# Antibody Fv design against a phage tail assembly protein

The target is a phage tail assembly protein from Actinomycetes.

Target sequence, possibly a single domain: MPEKTPQDRKAKDGGHRFTVGGKTYTLPAISEDAAAQIPGGYMYDAAMKPDDDMAQLRLAFATLEAAKPSPAALTALKSLPAPQMLEVIGAWMGESSGSSD

Starting Fv (residues numbered sequentially along each chain, with H: for heavy, L: for light and no prefix for the target): VH: EVQLVESGGGLVQPKGSLKLSCATSGFTFSDHAMHWVRQAPGKDLEWVARISSKENGSATYYAASVKDRITISRDDSQSMLYLEMNSLRSEDTAMYYCVRLFDDEDPNPNAFWGQGTTLTVSS VL: EIQMTQTTSSLSASLGDRVTISCRASQDFRGVANWYQQQPDGAVKLLIYYTSMLASGVPSRFSGSGSGTDYSLTITNLEQEDIATYFCQQSGFLTMTFGGGTKLEIK

Predicted complex (target, then binder):
């Protein structure tokens, strides 16, 4: 089966679910093609500055943009208090490459 | 000469509480995020918690295994890092390390670990 | 969650030998890995950052390499002080993930 069929995409989508105000949203898994669009400089800075919050967040949001979440999911994510937002982002990034590239 | 010195470990009963300290010197403490990492006897190193620099609001982030039982905090005026642990369990028995990671803008990039302090939770 | 695997838990070698310790990341999250040395007394220091860069004060007989998900640490001309446990590590989003360690013994 080609990996691009609707059923194969759903089977490979490990997307991360999170809840805001009783409603559930999904951050989509990042594909290999989308990951290739992340700026190399953000990858470098995050790796060389592991404790620089801004370097980490720039990479995280570039990754999120590459994954193309729905506007509703993105708005919901941004509405969370910062600690909860960081937890969702961290869990999502840890799950984003759950499918084989 | 960056130095990190942990203290406050000891023997504690299950469901007890303990607060670990890390005294720091040799760098501008408030400019750096800090971590706690632990290692149970004969086991892997396990990251526990992070607190961001003062400029980044001292934001906290925890491993899922310890969330809701552990609080990381800092006192920038005294250059001290803390880890308060509650509802202790036998699996919390470990050597606890205070850690500052590297930054490539440092002319001599390095990561710094304290000597560790041991927490033992008796059965 | 990023996982780091060191399939070799212990390794014996002779003084003067060259050894290579392997590590695999469960995902190509950052494309880099760091290496730490833990002495028998528990003291930990950084050896290698960004896959191949030596931390300050580390002898040039240590080297690192790798890309994607596969990383290695090479030690040449083994010396007595190299008896230690070696951990690979990768940073996730605000986190640290460690391999299970490879204990090196000199025989």
């Amino acid at each position: 089966m080609p990996e691009k069929t609707p059923q194969d995409r759903k089977a490979k989508d490990g997307g991360h679910r999170f809840t805001v105000g009783g409603k559930t949203y999904t951050l989509p898994a990042i594909s290999e093609d989308a990951a290739a669009q992340i700026p190399g400089g953000y990858m470098y800075d995050a790796a060389m500055k592991p404790d620089d919050d801004m370097a980490q967040l720039r990479l995280a949001f570039a990754t999120l943009e590459a994954a193309k979440p729905s506007p509703a999911a993105l708005t919901a994510l941004k509405s969370l208090p910062a600690p909860q937002m960081l937890e969702v982002i961290g869990a999502w990034m840890g799950e984003s490459s759950g499918s084989s590239d | 000469e960056v130095q990190l010195v942990e203290s406050g470990g000891g023997l504690v009963q299950p469901k007890g509480s303990l607060k670990l300290s890390c005294a720091t010197s040799g760098f501008t403490f408030s400019d750096h995020a800090m971590h706690w990492v632990r290692q149970a006897p004969g086991k892997d190193l396990e990251w526990v918690a992070r607190i961001s620099s003062k400029e980044n609001g001292s934001a906290t982030y925890y491993a899922a295994s310890v969330k809701d039982r552990i609080t990381i905090s800092r006192d920038d005026s005294q250059s001290m890092l803390y880890l308060e642990m509650n509802s202790l369990r036998s699996e919390d028995t470990a050597m606890y390390y205070c850690v500052r990671l590297f930054d490539d803008e440092d002319p001599n990039p390095n990561a710094f670990w304290g000597q560790g302090t041991t927490l033992t939770v008796s059965s | 969650e990023i996982q780091m695997t060191q399939t070799t838990s212990s390794l014996s070698a002779s003084l003067g030998d060259r050894v290579t310790i392997s590590c695999r990341a469960s995902q190509d999250f950052r494309g880099v890995a760091n290496w730490y040395q833990q002495q028998p007394d528990g003291a930990v220091k950084l050896l290698i950052y960004y896959t191949s860069m030596l931390a300050s004060g580390v002898p040039s007989r240590f080297s690192g390499s790798g890309s994607g998900t596969d990383y290695s640490l090479t030690i040449t001309n083994l010396e007595q002080e190299d008896i230690a446990t070696y951990f690979c590590q990768q940073s996730g989003f605000l986190t640290m993930t460690f391999g299970g360690g490879t204990k090196l013994e000199i025989k």

All structures and binding outcomes here are computational predictions, not measurements.

## Trial 1: H:D104V

H:D104V, in CDR-H3, ranks far better than the starting design and becomes the current lead. H:Asp104 lies against Met48 and Lys49, with a backbone hydrogen bond to Met48. Valine keeps that bond and the Met48 packing, while neighbouring H:Asp103 takes up Lys49. L:Phe29 also gains Ile38 and Met43, although L:Phe93 loses Ile89. A nonpolar side chain probably suits the methionine better than a carboxylate, which is costly to strip of water.

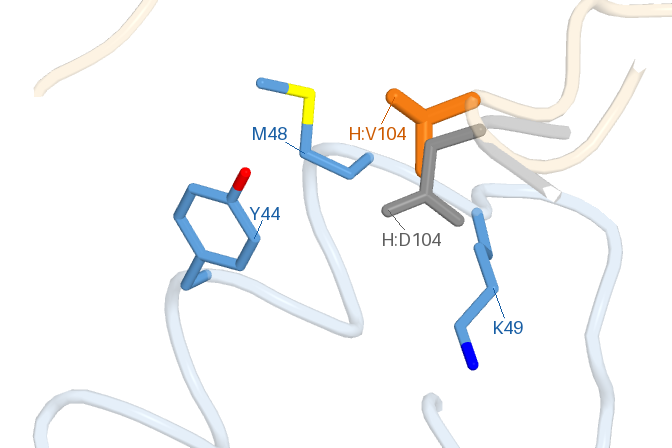
H:D104V beside Tyr44, Met48 and Lys49, with the old side chain gray, the new one orange and target residues blue. Each close-up shows one of several predicted models, with close polar atoms joined by dashes; only those that persist from model to model count as bonds in the text.

## Trial 2: L:Y50F/L:F93Y

With L:Y50F/L:F93Y, predicted binding is reduced, and the current lead stays. In CDR-L2, L:Phe50 covers Tyr44, Ala47 and Met48 just as tyrosine does. In CDR-L3, L:Tyr93 holds Gln56, Ala60 and Gly90 but gives up Leu57, Leu86 and Met93. The added hydroxyl may fit this largely hydrophobic site poorly, but the pair does not separate the two effects.

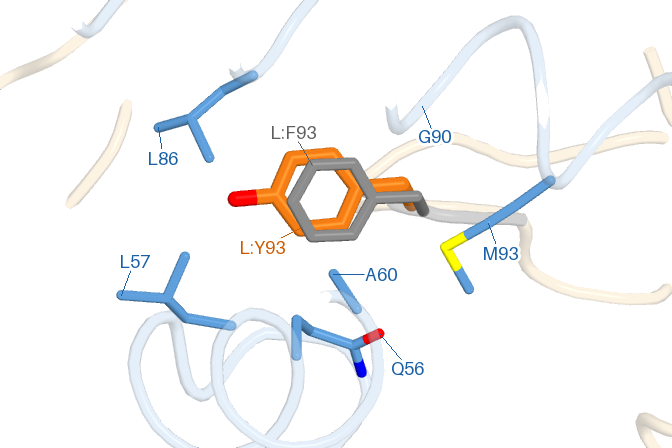
L:F93Y among Gln56, Leu57, Ala60, Leu86, Gly90 and Met93.

## Trial 3: H:D103E

H:D103E ranks worse than the current lead. The CDR-H3 aspartate packs against Lys49, whereas glutamate only grazes Met48. Elsewhere, H:Tyr61 loses Leu86 and L:Phe29 loses Met43. Since the charge is the same, the extra length is the likely problem.

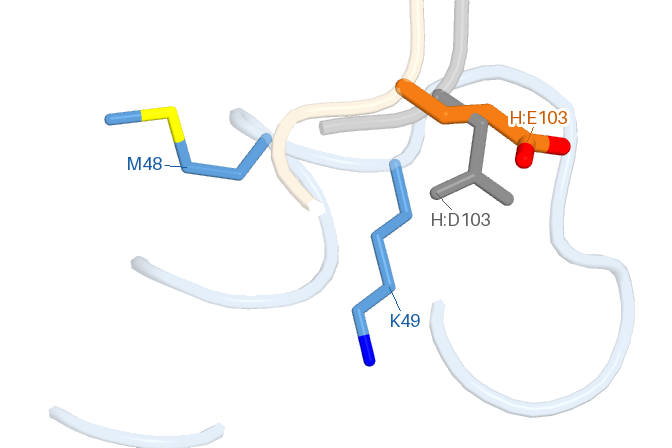
H:D103E near Met48 and Lys49.

## Trial 4: L:F29L

L:F29L is far inferior by the score. In CDR-L1, L:Phe29 sits among Ile38, Met43, Thr63 and Met93, while leucine finds no stable partner. L:Val32 gains Ala47, but L:Tyr50 loses Tyr44. Hydrophobicity alone seems insufficient here, perhaps because leucine lacks the reach and breadth of a ring.

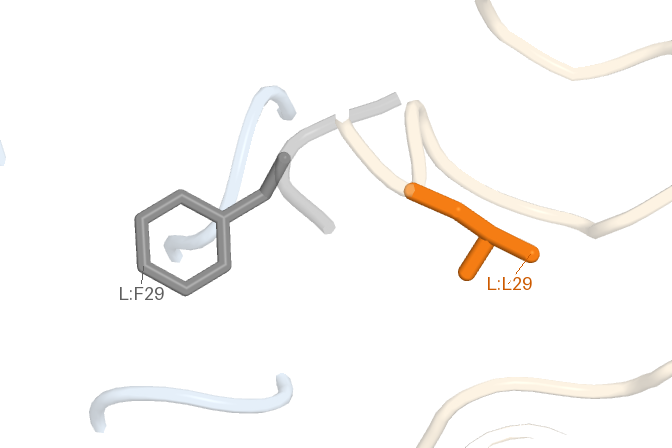
L:F29L, with the old binder superimposed on the new pose.

## Trial 5: L:F29Y

Predicted binding is essentially unchanged by L:F29Y, and the current lead keeps phenylalanine. The pose shifts, and the earlier packing gives way to light contact with Ile30, Ala35, Met43 and Met93. H:Tyr61 gains Glu87, while H:Ser52 loses its hydrogen bond to Asp53. The comparison with leucine suggests a preference for an aromatic ring, though these weak contacts do not explain why tyrosine holds level.

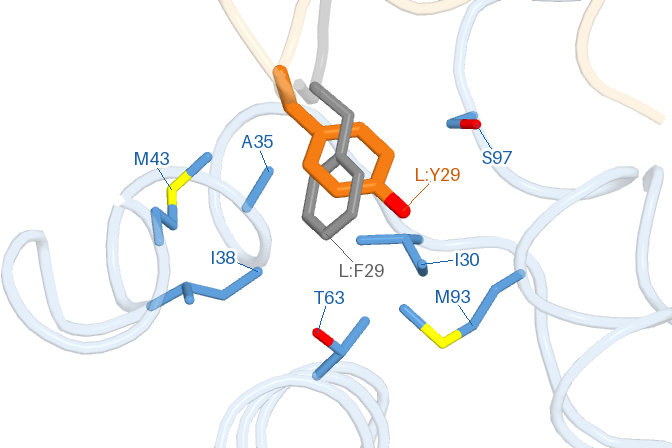
L:F29Y with Ile30, Ala35, Ile38, Met43, Thr63 and Met93.

## Trial 6: L:F93L

L:F93L ranks about the same as the current lead and is not carried forward. Leucine retains Gln56, Ala60, Leu86 and Gly90, and trades Leu57 and Met93 for Ile89. This helical surface appears to accept nonpolar bulk with or without a ring.

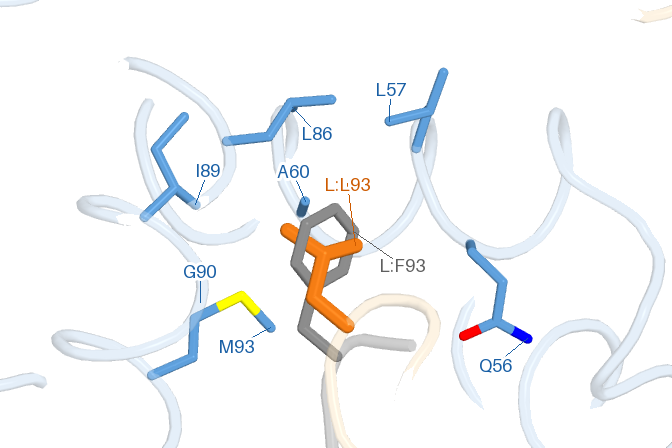
L:F93L among Gln56, Leu57, Ala60, Leu86, Ile89, Gly90 and Met93.

## Trial 7: L:Y50R

L:Y50R greatly reduces predicted binding. Tyrosine spans Tyr44, Ala47 and Met48, but arginine reaches only Met48. H:Phe102 also loses Met48, and L:Gln27 its hydrogen bond to the Gly94 backbone, although L:Arg30 gains one to Gln56. A flexible, charged side chain is probably a poor substitute for a flat ring on this uncharged patch.

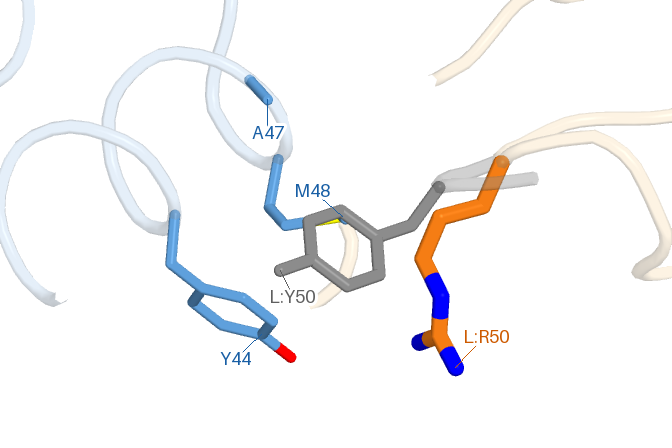
L:Y50R facing Tyr44, Ala47 and Met48.

## Trial 8: H:N56D/L:L94R

The pair H:N56D/L:L94R is inferior by the score. In CDR-H2, H:Asp56 still packs on Asp53 as asparagine does, but now brings two negative charges together. In CDR-L3, L:Arg94 gives up leucine's packing on Gln56 and merely brushes Leu86. Repulsion, lost packing or both could account for the decline.

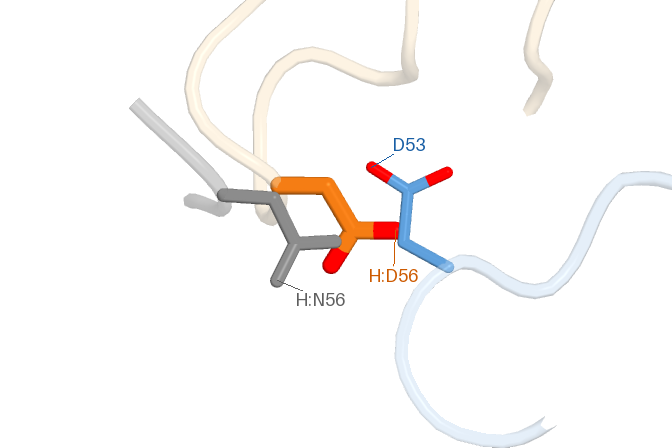
H:N56D next to Asp53.

## Trial 9: L:Y50D/L:F93Q

L:Y50D/L:F93Q ranks far worse, and no reliable complex is predicted. The mutations remove both the ring on Tyr44, Ala47 and Met48 and the ring among Leu57, Ala60, Leu86 and Met93. Polar replacements plausibly leave these hydrophobic patches poorly covered, but the share of each mutation is unknown.

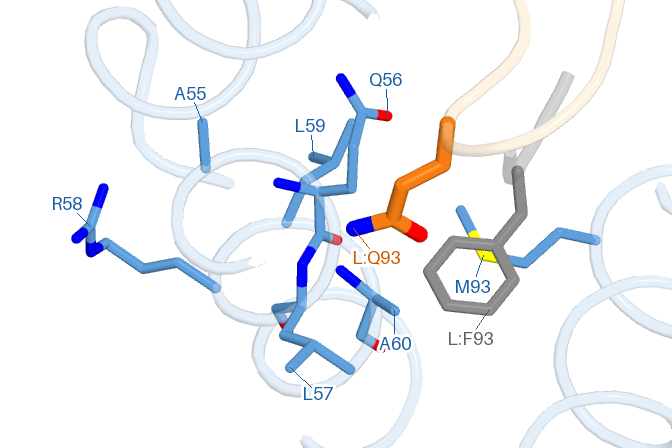
L:F93Q laid onto the earlier pose, near Gln56, Leu57, Ala60 and Met93.

## Trial 10: H:R50N

Predicted binding is sharply reduced with H:R50N. In CDR-H2, H:Arg50 forms salt bridges with Asp51 and Asp53 and a hydrogen bond to the Asp51 backbone. Asparagine makes no lasting contact, and H:Leu101 loses its backbone hydrogen bond to Asp51 as well. The acidic loop seems to need a long, positively charged partner here.

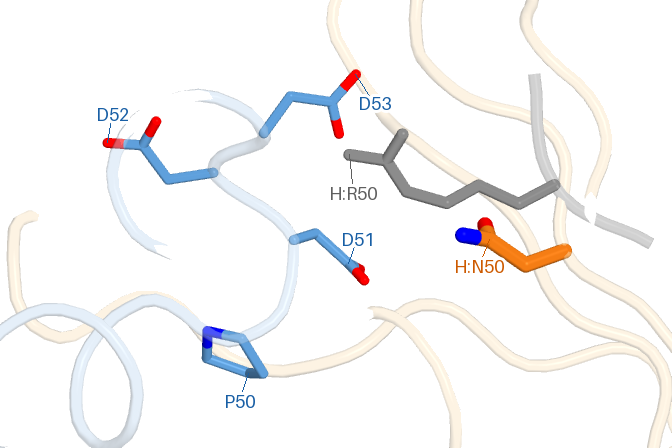
H:R50N beside Pro50, Asp51, Asp52 and Asp53.

## Trial 11: H:R50S/L:V32F

H:R50S/L:V32F is far inferior by the score, with no dependable pose. Serine cannot reproduce the arginine's salt bridges, and phenylalanine adds bulk in CDR-L1 where valine only skims Ala47. Given trial 10, losing the arginine may be explanation enough, so little can be concluded about L:Phe32.

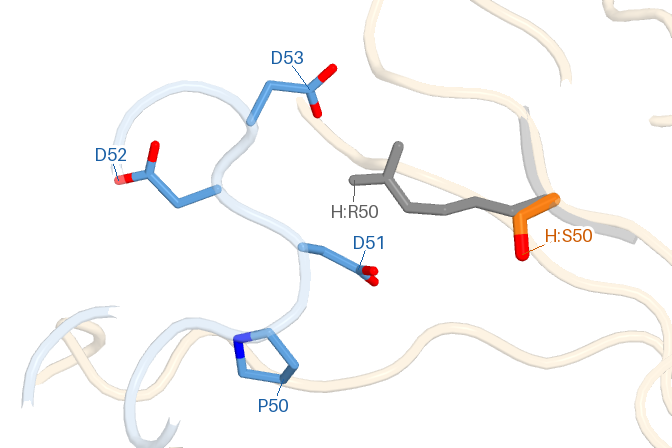
H:R50S laid onto the earlier pose, beside Pro50, Asp51, Asp52 and Asp53.

## Trial 12: H:A33R

H:A33R ranks far worse than the current lead. The CDR-H1 alanine packs directly on Asp51, and with arginine the complex cannot be placed with confidence. Although the charge complements the loop, there is probably too little room for it, and H:Arg50 already pairs with Asp51.

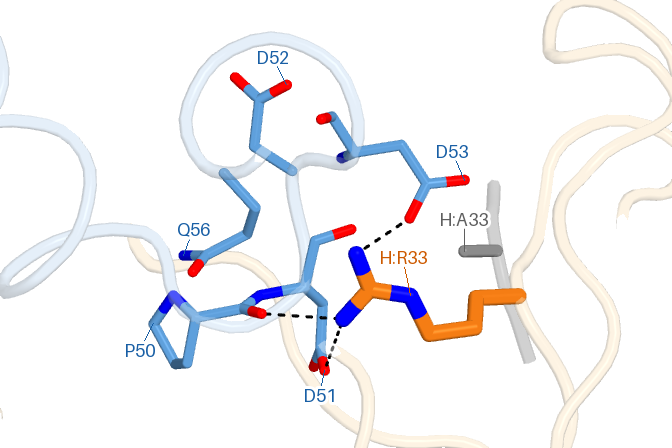
H:A33R near Pro50, Asp51, Asp52, Asp53 and Gln56.

## Trial 13: L:S91N/L:L94F

With L:S91N/L:L94F, predicted binding is improved, and both CDR-L3 mutations join H:D104V in the current lead. L:Asn91 packs on Pro50, which serine hardly reaches. L:Phe94 keeps leucine's contact with Gln56 and extends to Asp53 and Leu57. H:His35 gains packing on Asp51, while H:Leu101 loses its backbone hydrogen bond there and H:Tyr61 loses Leu86. The larger side chains seem to fill the interface better, though neither can be credited alone.

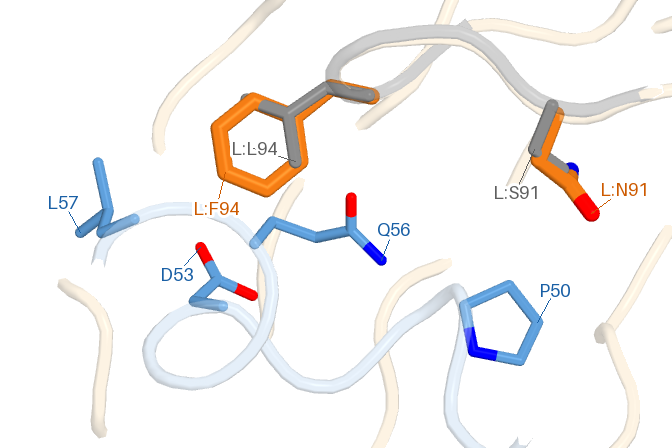
L:S91N/L:L94F with Pro50, Asp53, Gln56 and Leu57.

## Trial 14: H:R50N

Applied to the updated lead, H:R50N again ranks far worse. The salt bridges to Asp51 and Asp53 disappear, asparagine forms nothing steady in their place, and H:His35 loses its packing on Asp51. The fuller CDR-L3 packing apparently cannot compensate for the missing arginine.

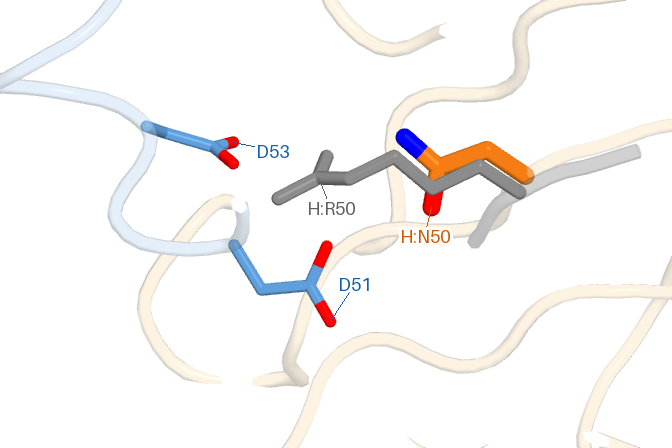
H:R50N near Asp51 and Asp53.

## Trial 15: H:D103S

H:D103S is superior by the score and is added to the current lead. Aspartate packs on Lys49, whereas serine only brushes Met48 and Lys49. H:Val104 now packs on Lys49, and the framework residues H:Trp47 and L:Ile2 pick up Ser97 and Glu95, respectively. Together with the glutamate result, this suggests that a small side chain lets its neighbours settle and that the negative charge is dispensable.

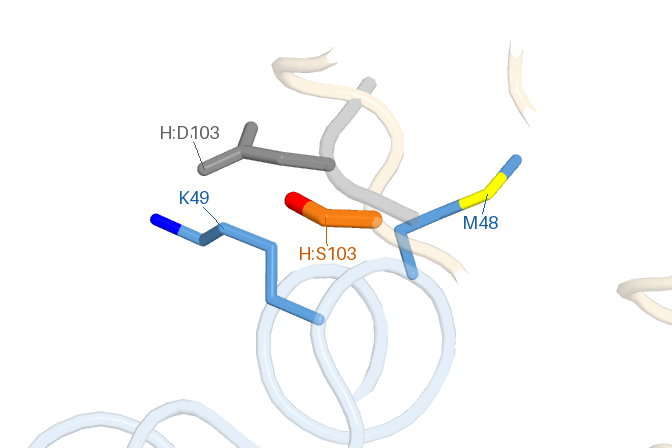
H:D103S near Met48 and Lys49.

## Trial 16: L:Y50R

On this lead, L:Y50R leaves predicted binding greatly reduced. Arginine again keeps Met48 but loses Tyr44 and Ala47. H:Val104 comes away from Lys49, and L:Glu1 and L:Ile2 lose their backbone hydrogen bonds to Gly94. The repeat supports the inference that this patch favors a ring.

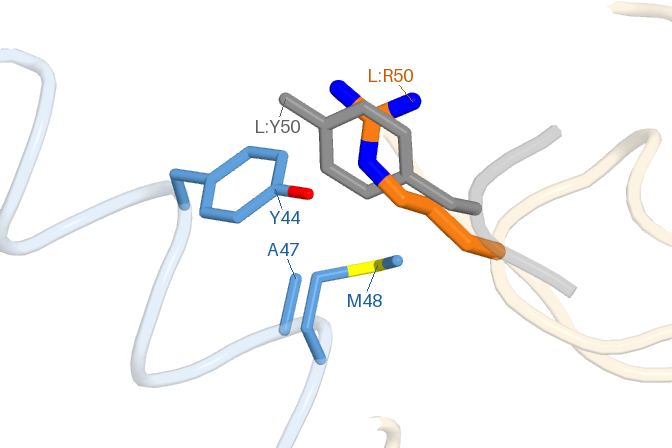
L:Y50R against Tyr44, Ala47 and Met48.

## Trial 17: H:H35K

H:H35K is far inferior by the score, and its binding mode is unresolved. In CDR-H1, H:His35 both hydrogen-bonds to Asp51 and packs against it. Lysine offers an opposite charge to the aspartate but probably cannot match the compact ring's geometry, especially with H:Arg50 nearby.

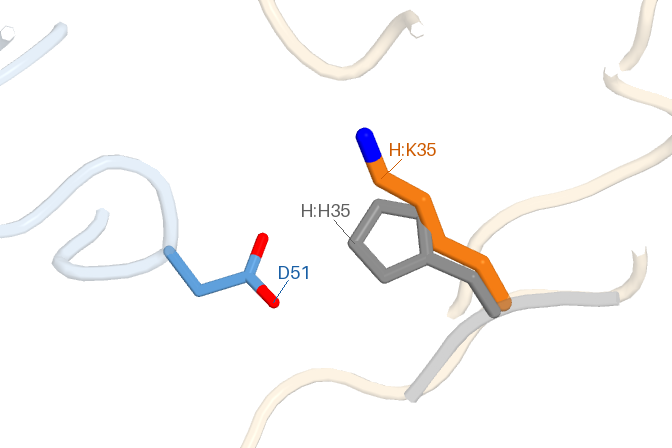
H:H35K laid onto the earlier pose, beside Asp51.

## The final design

The best design is the lead from trial 15, carrying H:D103S/H:D104V/L:S91N/L:L94F. It ranks far better than the start, and its interface is predicted with confidence.

Final sequence: VH: EVQLVESGGGLVQPKGSLKLSCATSGFTFSDHAMHWVRQAPGKDLEWVARISSKENGSATYYAASVKDRITISRDDSQSMLYLEMNSLRSEDTAMYYCVRLFSVEDPNPNAFWGQGTTLTVSS VL: EIQMTQTTSSLSASLGDRVTISCRASQDFRGVANWYQQQPDGAVKLLIYYTSMLASGVPSRFSGSGSGTDYSLTITNLEQEDIATYFCQQNGFFTMTFGGGTKLEIK

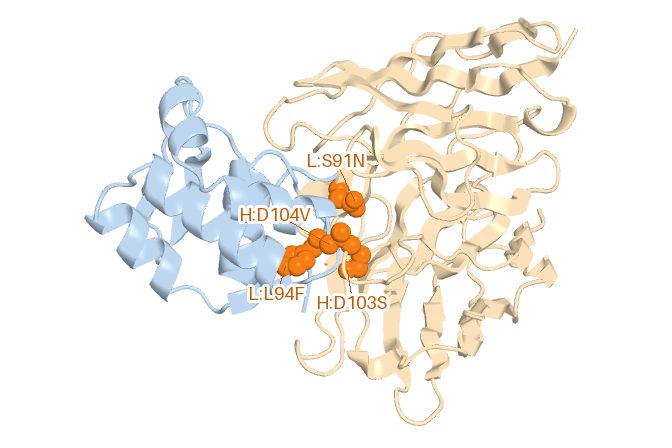
The final complex, with the target pale blue, the binder pale orange and side chains that differ from the start as orange spheres.

## What the target wants from a binder

At the acidic loop around Asp51 and Asp53, the predictions favor H:Arg50 for its salt bridges, supported by compact H:Ala33 and hydrogen-bonding H:His35.

On the helical surfaces they favor hydrophobic cover: an aromatic ring at L:29 near Ile38 and Met93, tyrosine at L:50 across Tyr44, Ala47 and Met48, and phenylalanine or leucine at L:93 near Ala60 and Leu86. L:Asn91 and L:Phe94 are favored as a pair, covering Pro50 and Asp53, Gln56 and Leu57. Beside Met48 and Lys49, the preference is for a small serine at H:103 and a nonpolar valine at H:104.

The predictions argue against replacing H:Arg50 with a short neutral residue, or adding long basic side chains at H:33 or H:35 simply because the loop is acidic. They also disfavor leucine at L:29, arginine at L:50 and glutamate at H:103. Polar groups at L:93, an acid at H:56 and arginine at L:94 are suspect too, though each appears only in combination with another mutation.